# Mutating a minibinder against LptC

LptC is the periplasmic protein of the ABC transporter that exports lipopolysaccharide. Our target comes from Bacteroidales, and the sequence may cover just one domain.

Target sequence: MRNNVWKIIMLTGILASTSCKEKSFDYEYRIVNDQPCDVILKFTLDKNNVSYEDTIAPSTDTLIYLREDVTGNEVWDVETSAQVYPFKEITAYRMTEPVDTSKNLKLRRMWEGVMETTKYGEERGVYSLHLVDSVFNKTILAPTDTTSSDSTITE

Starting 68-residue minibinder: QYYESKYYYRVVLINYRGEDYPALRFLDSKDDSGEKDYVPFPNKSKEDLIKKAEKLSKDFGIDYEEEL

The two are predicted to dock like this:
């Protein structure tokens, strides 16, 4: 039984050694199309400056980027001015009449970030952005004619 | 045909949360972090992903490699 004891000790030592190092995590980036129409998503990655485009069907939750084996826990309370890695640019176009363009989606405050634990105890970061009406400029655009509009409208 | 760009990507099949996704894996020969980065394309065939990879290569002047 000495071999079994040695294997157990060796396995325990390996586990202890790995627990002394900073853990690595996977990070998901998900877009949830809450619109009743298709949304065209365009994004450019900061790392390589390559642009991508995908069409997201209504009521679809889509994984758009995955990072594996990232050292450290990156999900934290981040100032609203921070940007979500990995995007240099990210914009959505809802296919309404006319087409409606989103606000700046790369800001961290646009995303919900949480650490999830699997049923096997594995931890991963999940960034989710819900494409609700308020994300799009049609619902929040102010008139650009500020001088006349201010005098007429503010009454 | 050697470009200044160090960016390469592969068409891969990843298994994530028990499901297979065709994806573009980004490769940077100078990156030694051990991090793996993917752009997954759920609900696309491997053939459609290759067409998208070819279009990206043309649009940005970046070579790509297939990993079968």
């Amino acid at each position: 039984m000495r071999n079994n004891v040695w294997k157990i000790i060796m396995l325990t030592g390996i586990l202890a050694s790995t627990s002394c190092k900073e853990k690595s995590f996977d990070y998901e980036y998900r877009i949830v199309n809450d619109q009743p129409c298709d949304v065209i998503l365009k994004f450019t990655l900061d790392k390589n400056n390559v642009s991508y485009e995908d069409t997201i069907a209504p009521s679809t939750d889509t994984l758009i980027y995955l990072r594996e084996d990232v050292t450290g826990n990156e999900v934290w309370d981040v100032e609203t001015s921070a940007q979500v890695y990995p995007f240099k640019e990210i914009t959505a176009y809802r296919m309404t009449e006319p087409v409606d363009t989103s606000k700046n989606l790369k800001l961290r405050r646009m995303w919900e970030g949480v650490m999830e634990t699997t049923k096997y105890g594995e931890e991963r970061g999940v960034y989710s952005l819900h494409l609700v009406d308020s994300v799009f400029n049609k619902t929040i655009l102010a008139p650009t004619d500020t001088t006349s509009s201010d005098s007429t409208i503010t009454e | 045909q050697y470009y200044e760009s160090k960016y390469y990507y592969r068409v891969v099949l990843i298994n994530y949360r028990g499901e297979d996704y065709p994806a573009l894996r980004f490769l940077d020969s100078k990156d030694d972090s051990g991090e793996k980065d993917y752009v997954p394309f759920p609900n696309k065939s491997k053939e459609d992903l290759i067409k998208k990879a070819e279009k990206l290569s043309k649009d940005f002047g970046i070579d790509y490699e297939e990993e079968l």

The site consists mostly of strands, where the target presents hydrophobic Tyr52, Leu63, Tyr65 and Leu66, followed by charged Arg67, Glu68 and Asp69. A target loop adds Lys47 and Asn48. The binder's third strand pairs with the target's backbone at Leu66 and Glu68.

All structures and outcomes here come from computation, not measurement. Each mutant is built on and compared with the incumbent, the best design so far.

## Y16I/K52N

What does Y16I/K52N do? Predicted binding is about the same, so the starting design stays. Binder Tyr16 hydrogen-bonds to target Glu28 and packs against Glu28, Leu63 and Leu66, whereas isoleucine keeps only Leu66. Binder position 52 makes little contact either way. A new hydrogen bond from binder Tyr38 to target Glu68 may compensate.

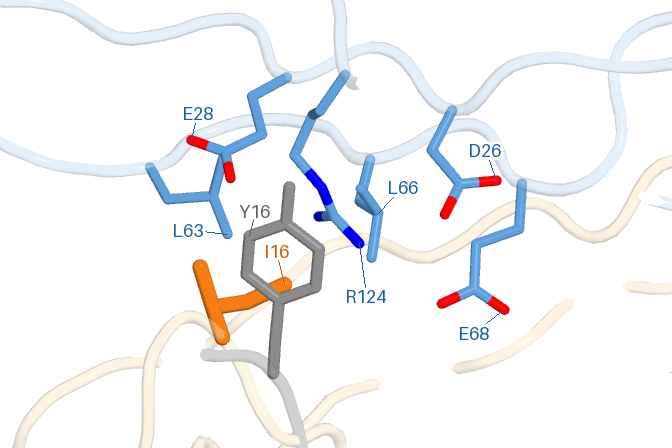
Y16I near target Glu28, Leu63 and Leu66, with the old side chain gray, the new one orange and target residues blue. Only one of the repeated predictions is pictured each time, with dashes for its possible hydrogen bonds; the description keeps to bonds found in a majority of the models.

## E35T

How does the loop mutation E35T fare? The calculation disfavors it. Binder Glu35 forms a salt bridge with target Arg67 and rests against Val70. Neutral threonine instead hydrogen-bonds to the target's Asp69 backbone, apparently a poor exchange.

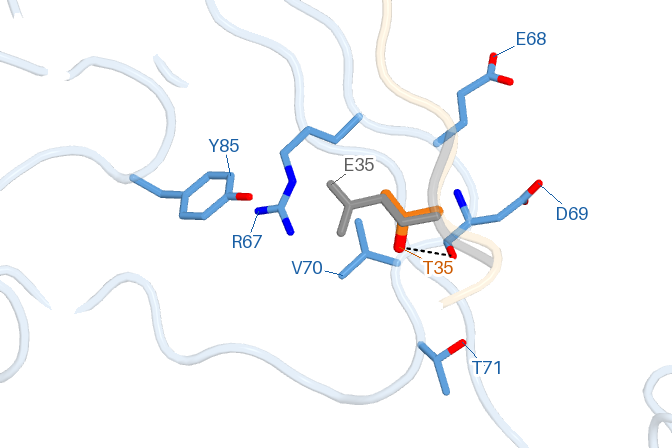
E35T beside target Arg67, Asp69 and Val70.

## G34E/D37S/P42D/L56Y

What follows from G34E/D37S/P42D/L56Y? Predicted binding is far weaker, with no reliable placement of the binder. In the incumbent, Asp37 pairs with target Lys47 and hydrogen-bonds to Tyr65, while binder Leu56 contacts target Tyr52. Binder Gly34 and Pro42 only graze the target. No single mutation can be blamed.

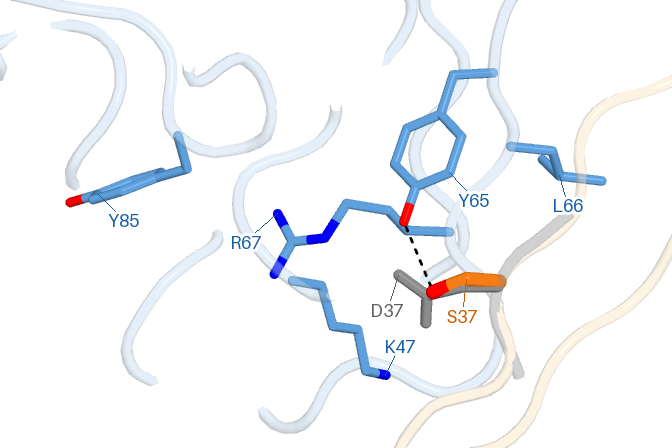
D37S beside target Lys47 and Tyr65.

## N43S

Does N43S make a difference? It is favored by the calculation and becomes the incumbent. Neither residue at this loop position steadily touches the target. Binder Tyr38 gains a hydrogen bond to target Glu68, but direct contacts do not explain the result.

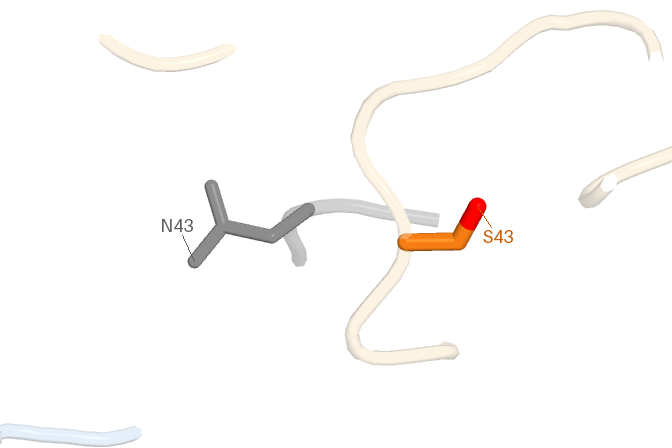
N43S, with no target residue close enough to draw.

## Y7Q/F26K

What happens with Y7Q/F26K? It is strongly disfavored by the calculation, and its bound position is uncertain. Binder Tyr7 and Phe26, on the first and second strands, lie against target Lys47 and Asn48, with Tyr7 also bonding to the Lys47 backbone. Losing both rings while adding positive charge near a lysine may undo this patch.

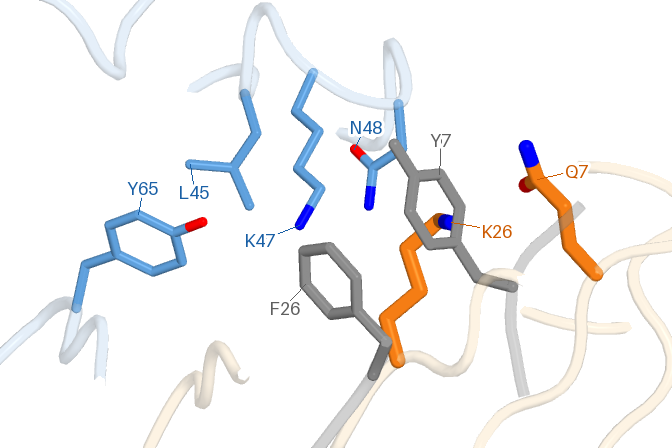
Y7Q/F26K near target Leu45, Lys47 and Asn48.

## Y16L/P40V

How does Y16L/P40V compare? Predicted binding weakens greatly, and no dependable complex emerges. The incumbent's Tyr16 covers target Glu28 and Leu63, and its Pro40 meets target Leu63 and Ile64. Since an earlier mutant tolerates isoleucine at 16, losing the rigid proline is a plausible but unproven cause.

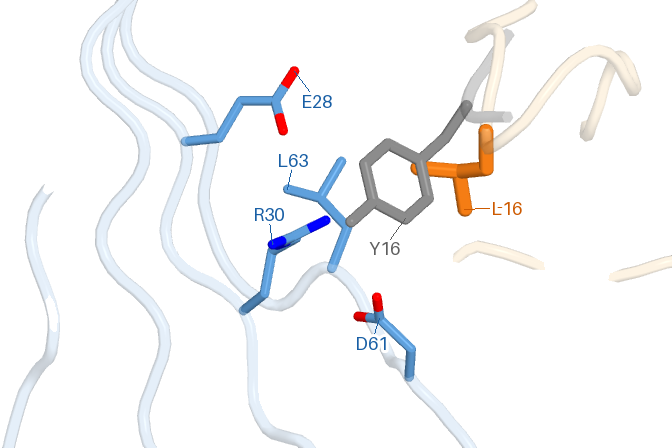
Y16L, overlaid on the earlier pose, near target Glu28 and Leu63.

## I14R

What does I14R bring to the first strand? Predicted binding is much weaker. Binder Ile14 only brushes target Leu66, while arginine forms a salt bridge with Glu68, and binder Asp31 gains one with target Lys47. These gains leave the outcome unexplained: added charge pairs need not improve a design.

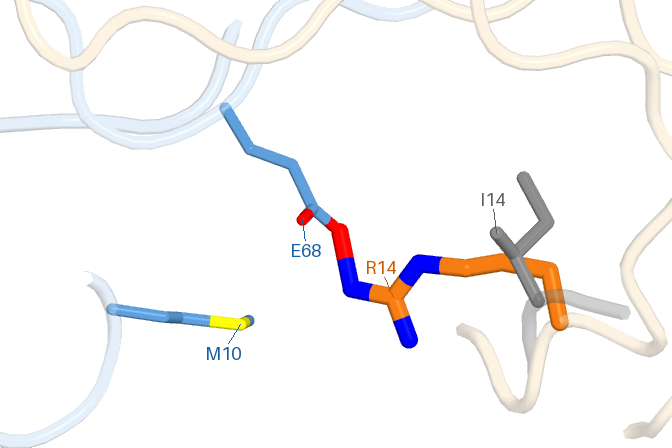
I14R near target Met10 and Glu68, with the old binder overlaid on the new pose.

## Y16K/K36D

Where does Y16K/K36D lead? The calculation strongly disfavors it and finds no trustworthy arrangement. Binder Lys36 shares a backbone hydrogen bond with target Glu68 and a salt bridge with Asp69. Aspartate may repel both acids, although losing the binder's Tyr16 ring could also matter.

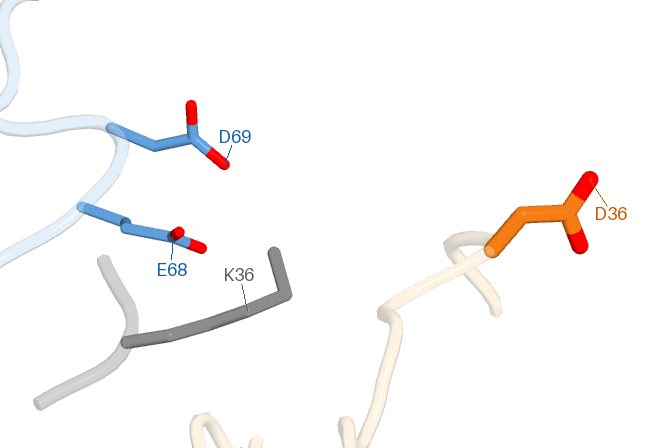
K36D, overlaid on the earlier pose, beside target Glu68 and Asp69.

## G34S

What is the effect of G34S? Predicted binding is weaker. Binder Gly34 scarcely reaches target Asp69, whereas serine hydrogen-bonds to its backbone. The loop may need a conformation that glycine adopts more easily.

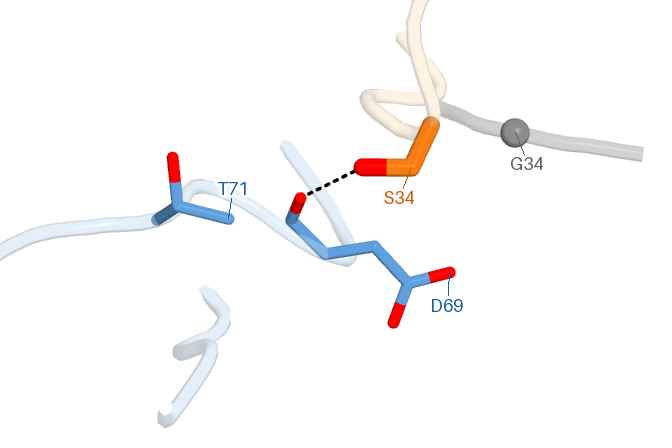
G34S near target Asp69 and Thr71.

## G34M/D37L

How about G34M/D37L? It is heavily disfavored by the calculation, which cannot place it reliably. Leucine cannot reproduce binder Asp37's salt bridge to target Lys47 or its hydrogen bond to Tyr65. Replacing the flexible glycine may add to the cost.

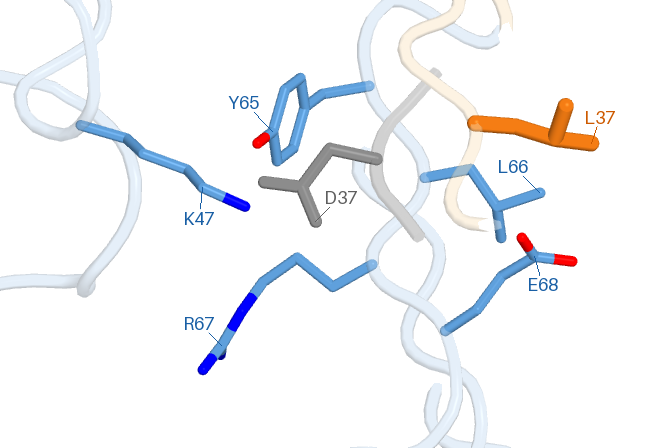
D37L near target Lys47 and Tyr65.

## P42V

Does P42V change the picture? Predicted binding is far weaker. Binder Pro42 rests on target Asp54; valine keeps that contact, adds a backbone hydrogen bond to it and reaches Thr62. However, the binder shifts, its Tyr7 leaving target Lys47 and its Phe26 leaving target Leu45. Those distant losses seem to outweigh the local gain.

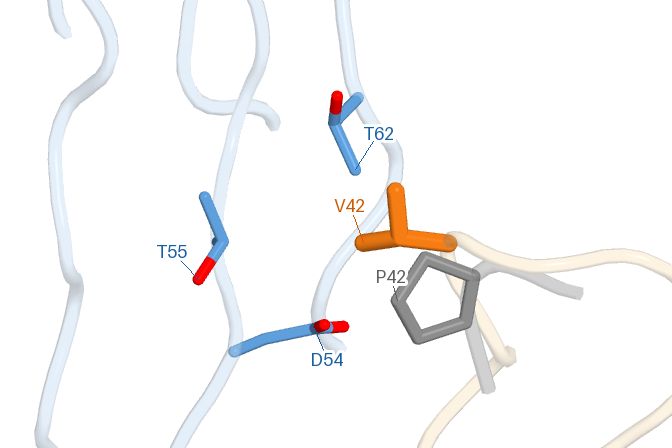
P42V beside target Asp54 and Thr62.

## E35R

What does the charge reversal E35R do? The calculation strongly disfavors it, leaving the docking unresolved. Binder Glu35 bridges to both target Lys47 and Arg67 in this incumbent, so arginine probably turns attraction into repulsion.

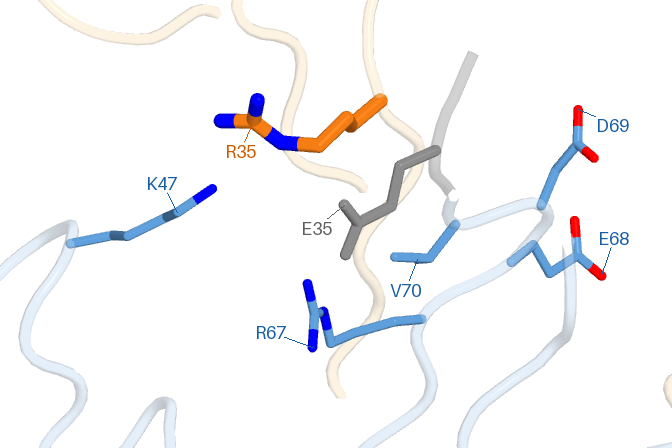
E35R near target Lys47 and Arg67.

## Y7F/K52Y

How does Y7F/K52Y turn out? Predicted binding is stronger, and both mutations join N43S in the incumbent. Binder Phe7 gives up tyrosine's contacts with target Lys47 and Asn48. On the binder's helix, Tyr52 hydrogen-bonds to the target's Glu53 backbone, where lysine has no lasting contact. Binder Phe41 also gains packing against target Asp54, while binder Tyr38 loses its bond to Glu68. The new contacts may explain the gain, though neither mutation is tested alone.

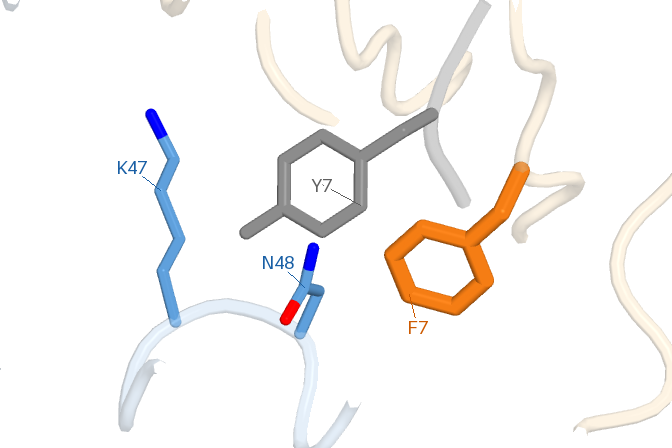
Y7F beside target Lys47 and Asn48.

## K36H/V39Y/Y52W/F60E

What comes of K36H/V39Y/Y52W/F60E? Predicted binding falls sharply. Binder His36 preserves strand pairing but loses the salt bridge to target Asp69. Binder position 39 loses target Phe43, position 52 trades its hydrogen bond for packing against the target's own Tyr52, and position 60 loses target Ser51. Any of these could contribute.

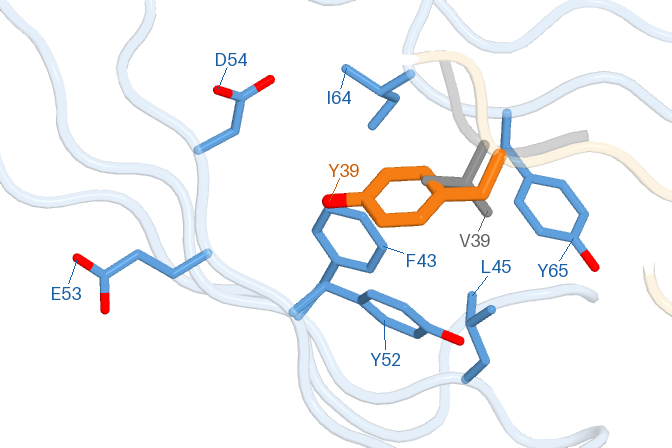
V39Y among target Phe43, Tyr52 and Tyr65.

## F26I

What does F26I do alone? The calculation is essentially indifferent, so the incumbent stands. Isoleucine only skims target Lys47 and Asn48, where phenylalanine packs. Binder Val39 gains contact with target Tyr65, and binder Glu35 loses its bridge to Lys47. The ring appears dispensable.

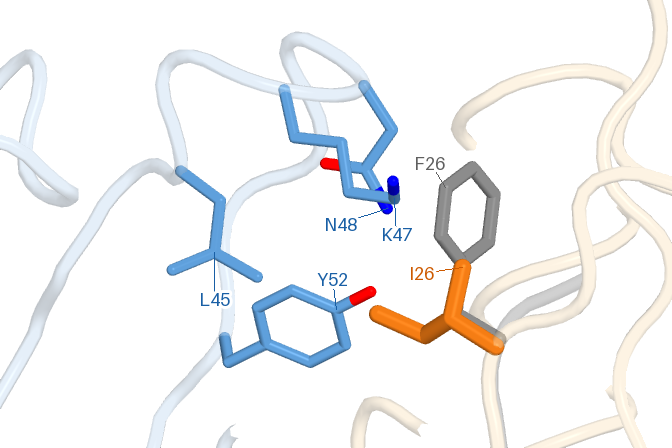
F26I near target Leu45, Lys47, Asn48 and Tyr52.

## N15K/F26I/P42L/F60N

And within N15K/F26I/P42L/F60N? This mutant is favored by the calculation, and all four mutations carry forward. Binder position 15 still lacks steady target contact. Binder Ile26 keeps target Lys47 and binder Asn60 keeps target Val50, shedding Asn48 and Ser51 respectively. Binder Leu42 packs against target Leu63, where proline meets Thr62. Elsewhere, binder Tyr38 regains its bond to target Glu68, and binder Pro40 reaches target Tyr65. Better hydrophobic packing may help, but the credit cannot be divided.

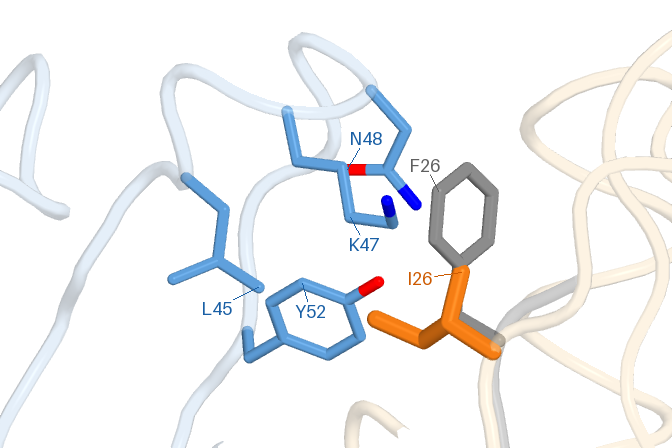
F26I beside target Lys47 and Asn48.

## E35K/K36R/D37S/F41K

How does E35K/K36R/D37S/F41K perform? Predicted binding is much weaker. Binder positions 35 and 37 lose their salt bridges to target Arg67 and Lys47, although serine still makes hydrogen bonds. Binder Arg36 switches its bridge from target Asp69 to Glu68. Binder Lys41 replaces aromatic packing with polar bonds to target Glu53 and Asp54. These new pairings apparently cannot cover the losses.

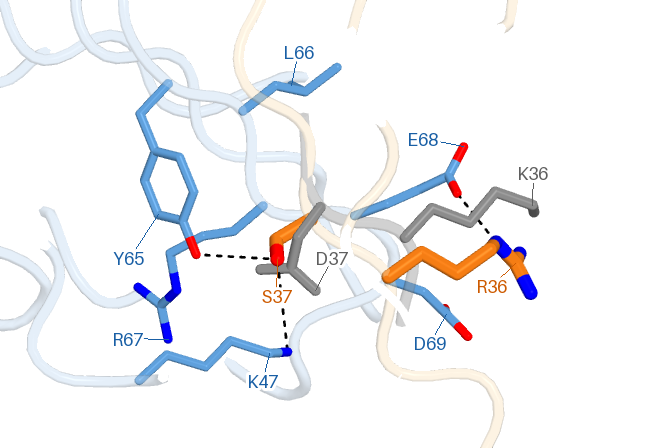
K36R/D37S near target Lys47, Tyr65, Glu68 and Asp69.

## L24V/I26L/E35R/L42H

What about L24V/I26L/E35R/L42H? The calculation disfavors it by a wide margin. Binder Arg35 puts like charge beside target Arg67, a likely contributor given E35R alone. Binder His42 loses target Leu63, binder Leu26 moves from target Lys47 to Asn48, and position 24 loses a marginal contact. The binder's Lys36 salt bridge and Asp37 hydrogen bond also disappear.

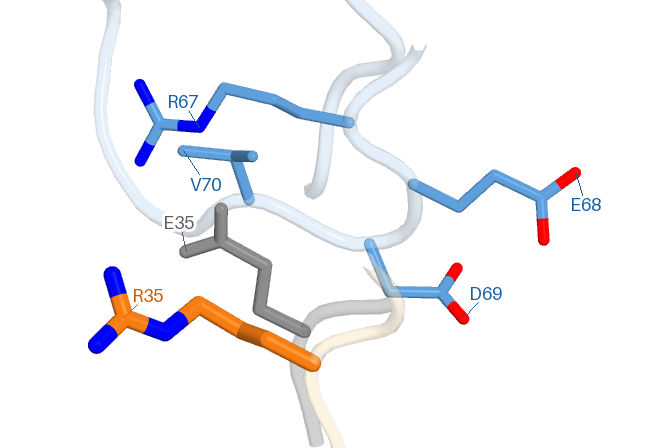
E35R beside target Arg67 and Val70.

## Y9T/V39I

What results from Y9T/V39I? Predicted binding is weaker. Binder Tyr9 packs against and hydrogen-bonds to target Tyr52, and threonine does neither. Binder Ile39 retains valine's contacts with target Phe43, Tyr52 and Tyr65. That points toward Y9T, though isoleucine's bulk could matter, since neighboring binder Tyr38 and Pro40 also lose contacts.

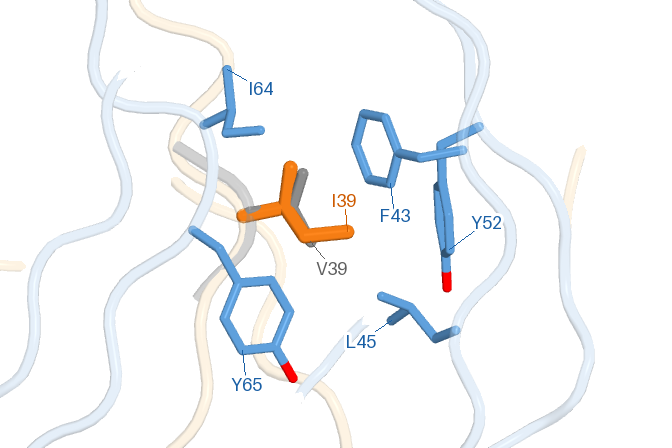
V39I among target Phe43, Tyr52 and Tyr65.

## The design with Y7F/N15K/F26I/P42L/N43S/K52Y/F60N

This incumbent is the best design overall, with a confidently modelled interface and far stronger predicted binding than the start.

Final sequence: QYYESKFYYRVVLIKYRGEDYPALRILDSKDDSGEKDYVPFLSKSKEDLIKYAEKLSKDNGIDYEEEL

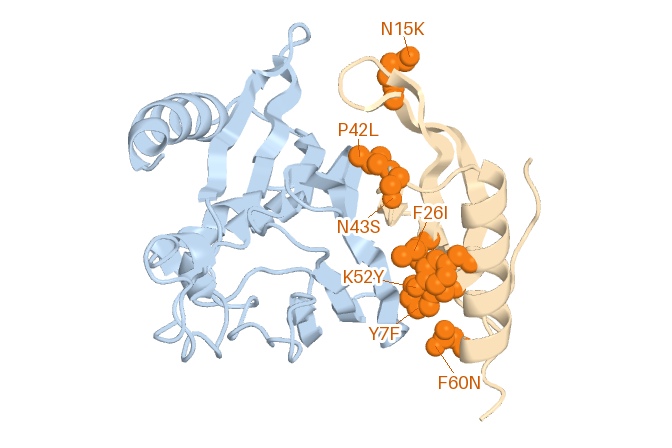
The final complex, with the target pale blue, the binder pale orange and side chains that differ from the start as orange spheres.

## What LptC wants from a binder

The predictions favor strand pairing through binder positions 36 and 38, supported by complementary charges. The clearest preference is for acidic Glu35 opposite target Arg67. Combined mutants also suggest keeping binder Lys36 opposite target Asp69, and binder Asp37 opposite target Lys47 and Tyr65.

Alongside these, the favored design sets hydrophobic Val39, Pro40, Phe41 and Leu42 against the target surface around Phe43, Tyr52, Leu63 and Tyr65. Binder tyrosines at 9, 16 and 52 add hydrogen bonds, and binder Leu56 helps cover target Tyr52. Near the target's Lys47 loop, position 7 stays aromatic, while 26 accepts phenylalanine or isoleucine.

The predictions argue against neutralizing or reversing the charge at binder position 35, replacing Gly34, making both 7 and 26 polar and nonaromatic, or introducing arginine at 14 or valine at 42, even when a new local bond appears.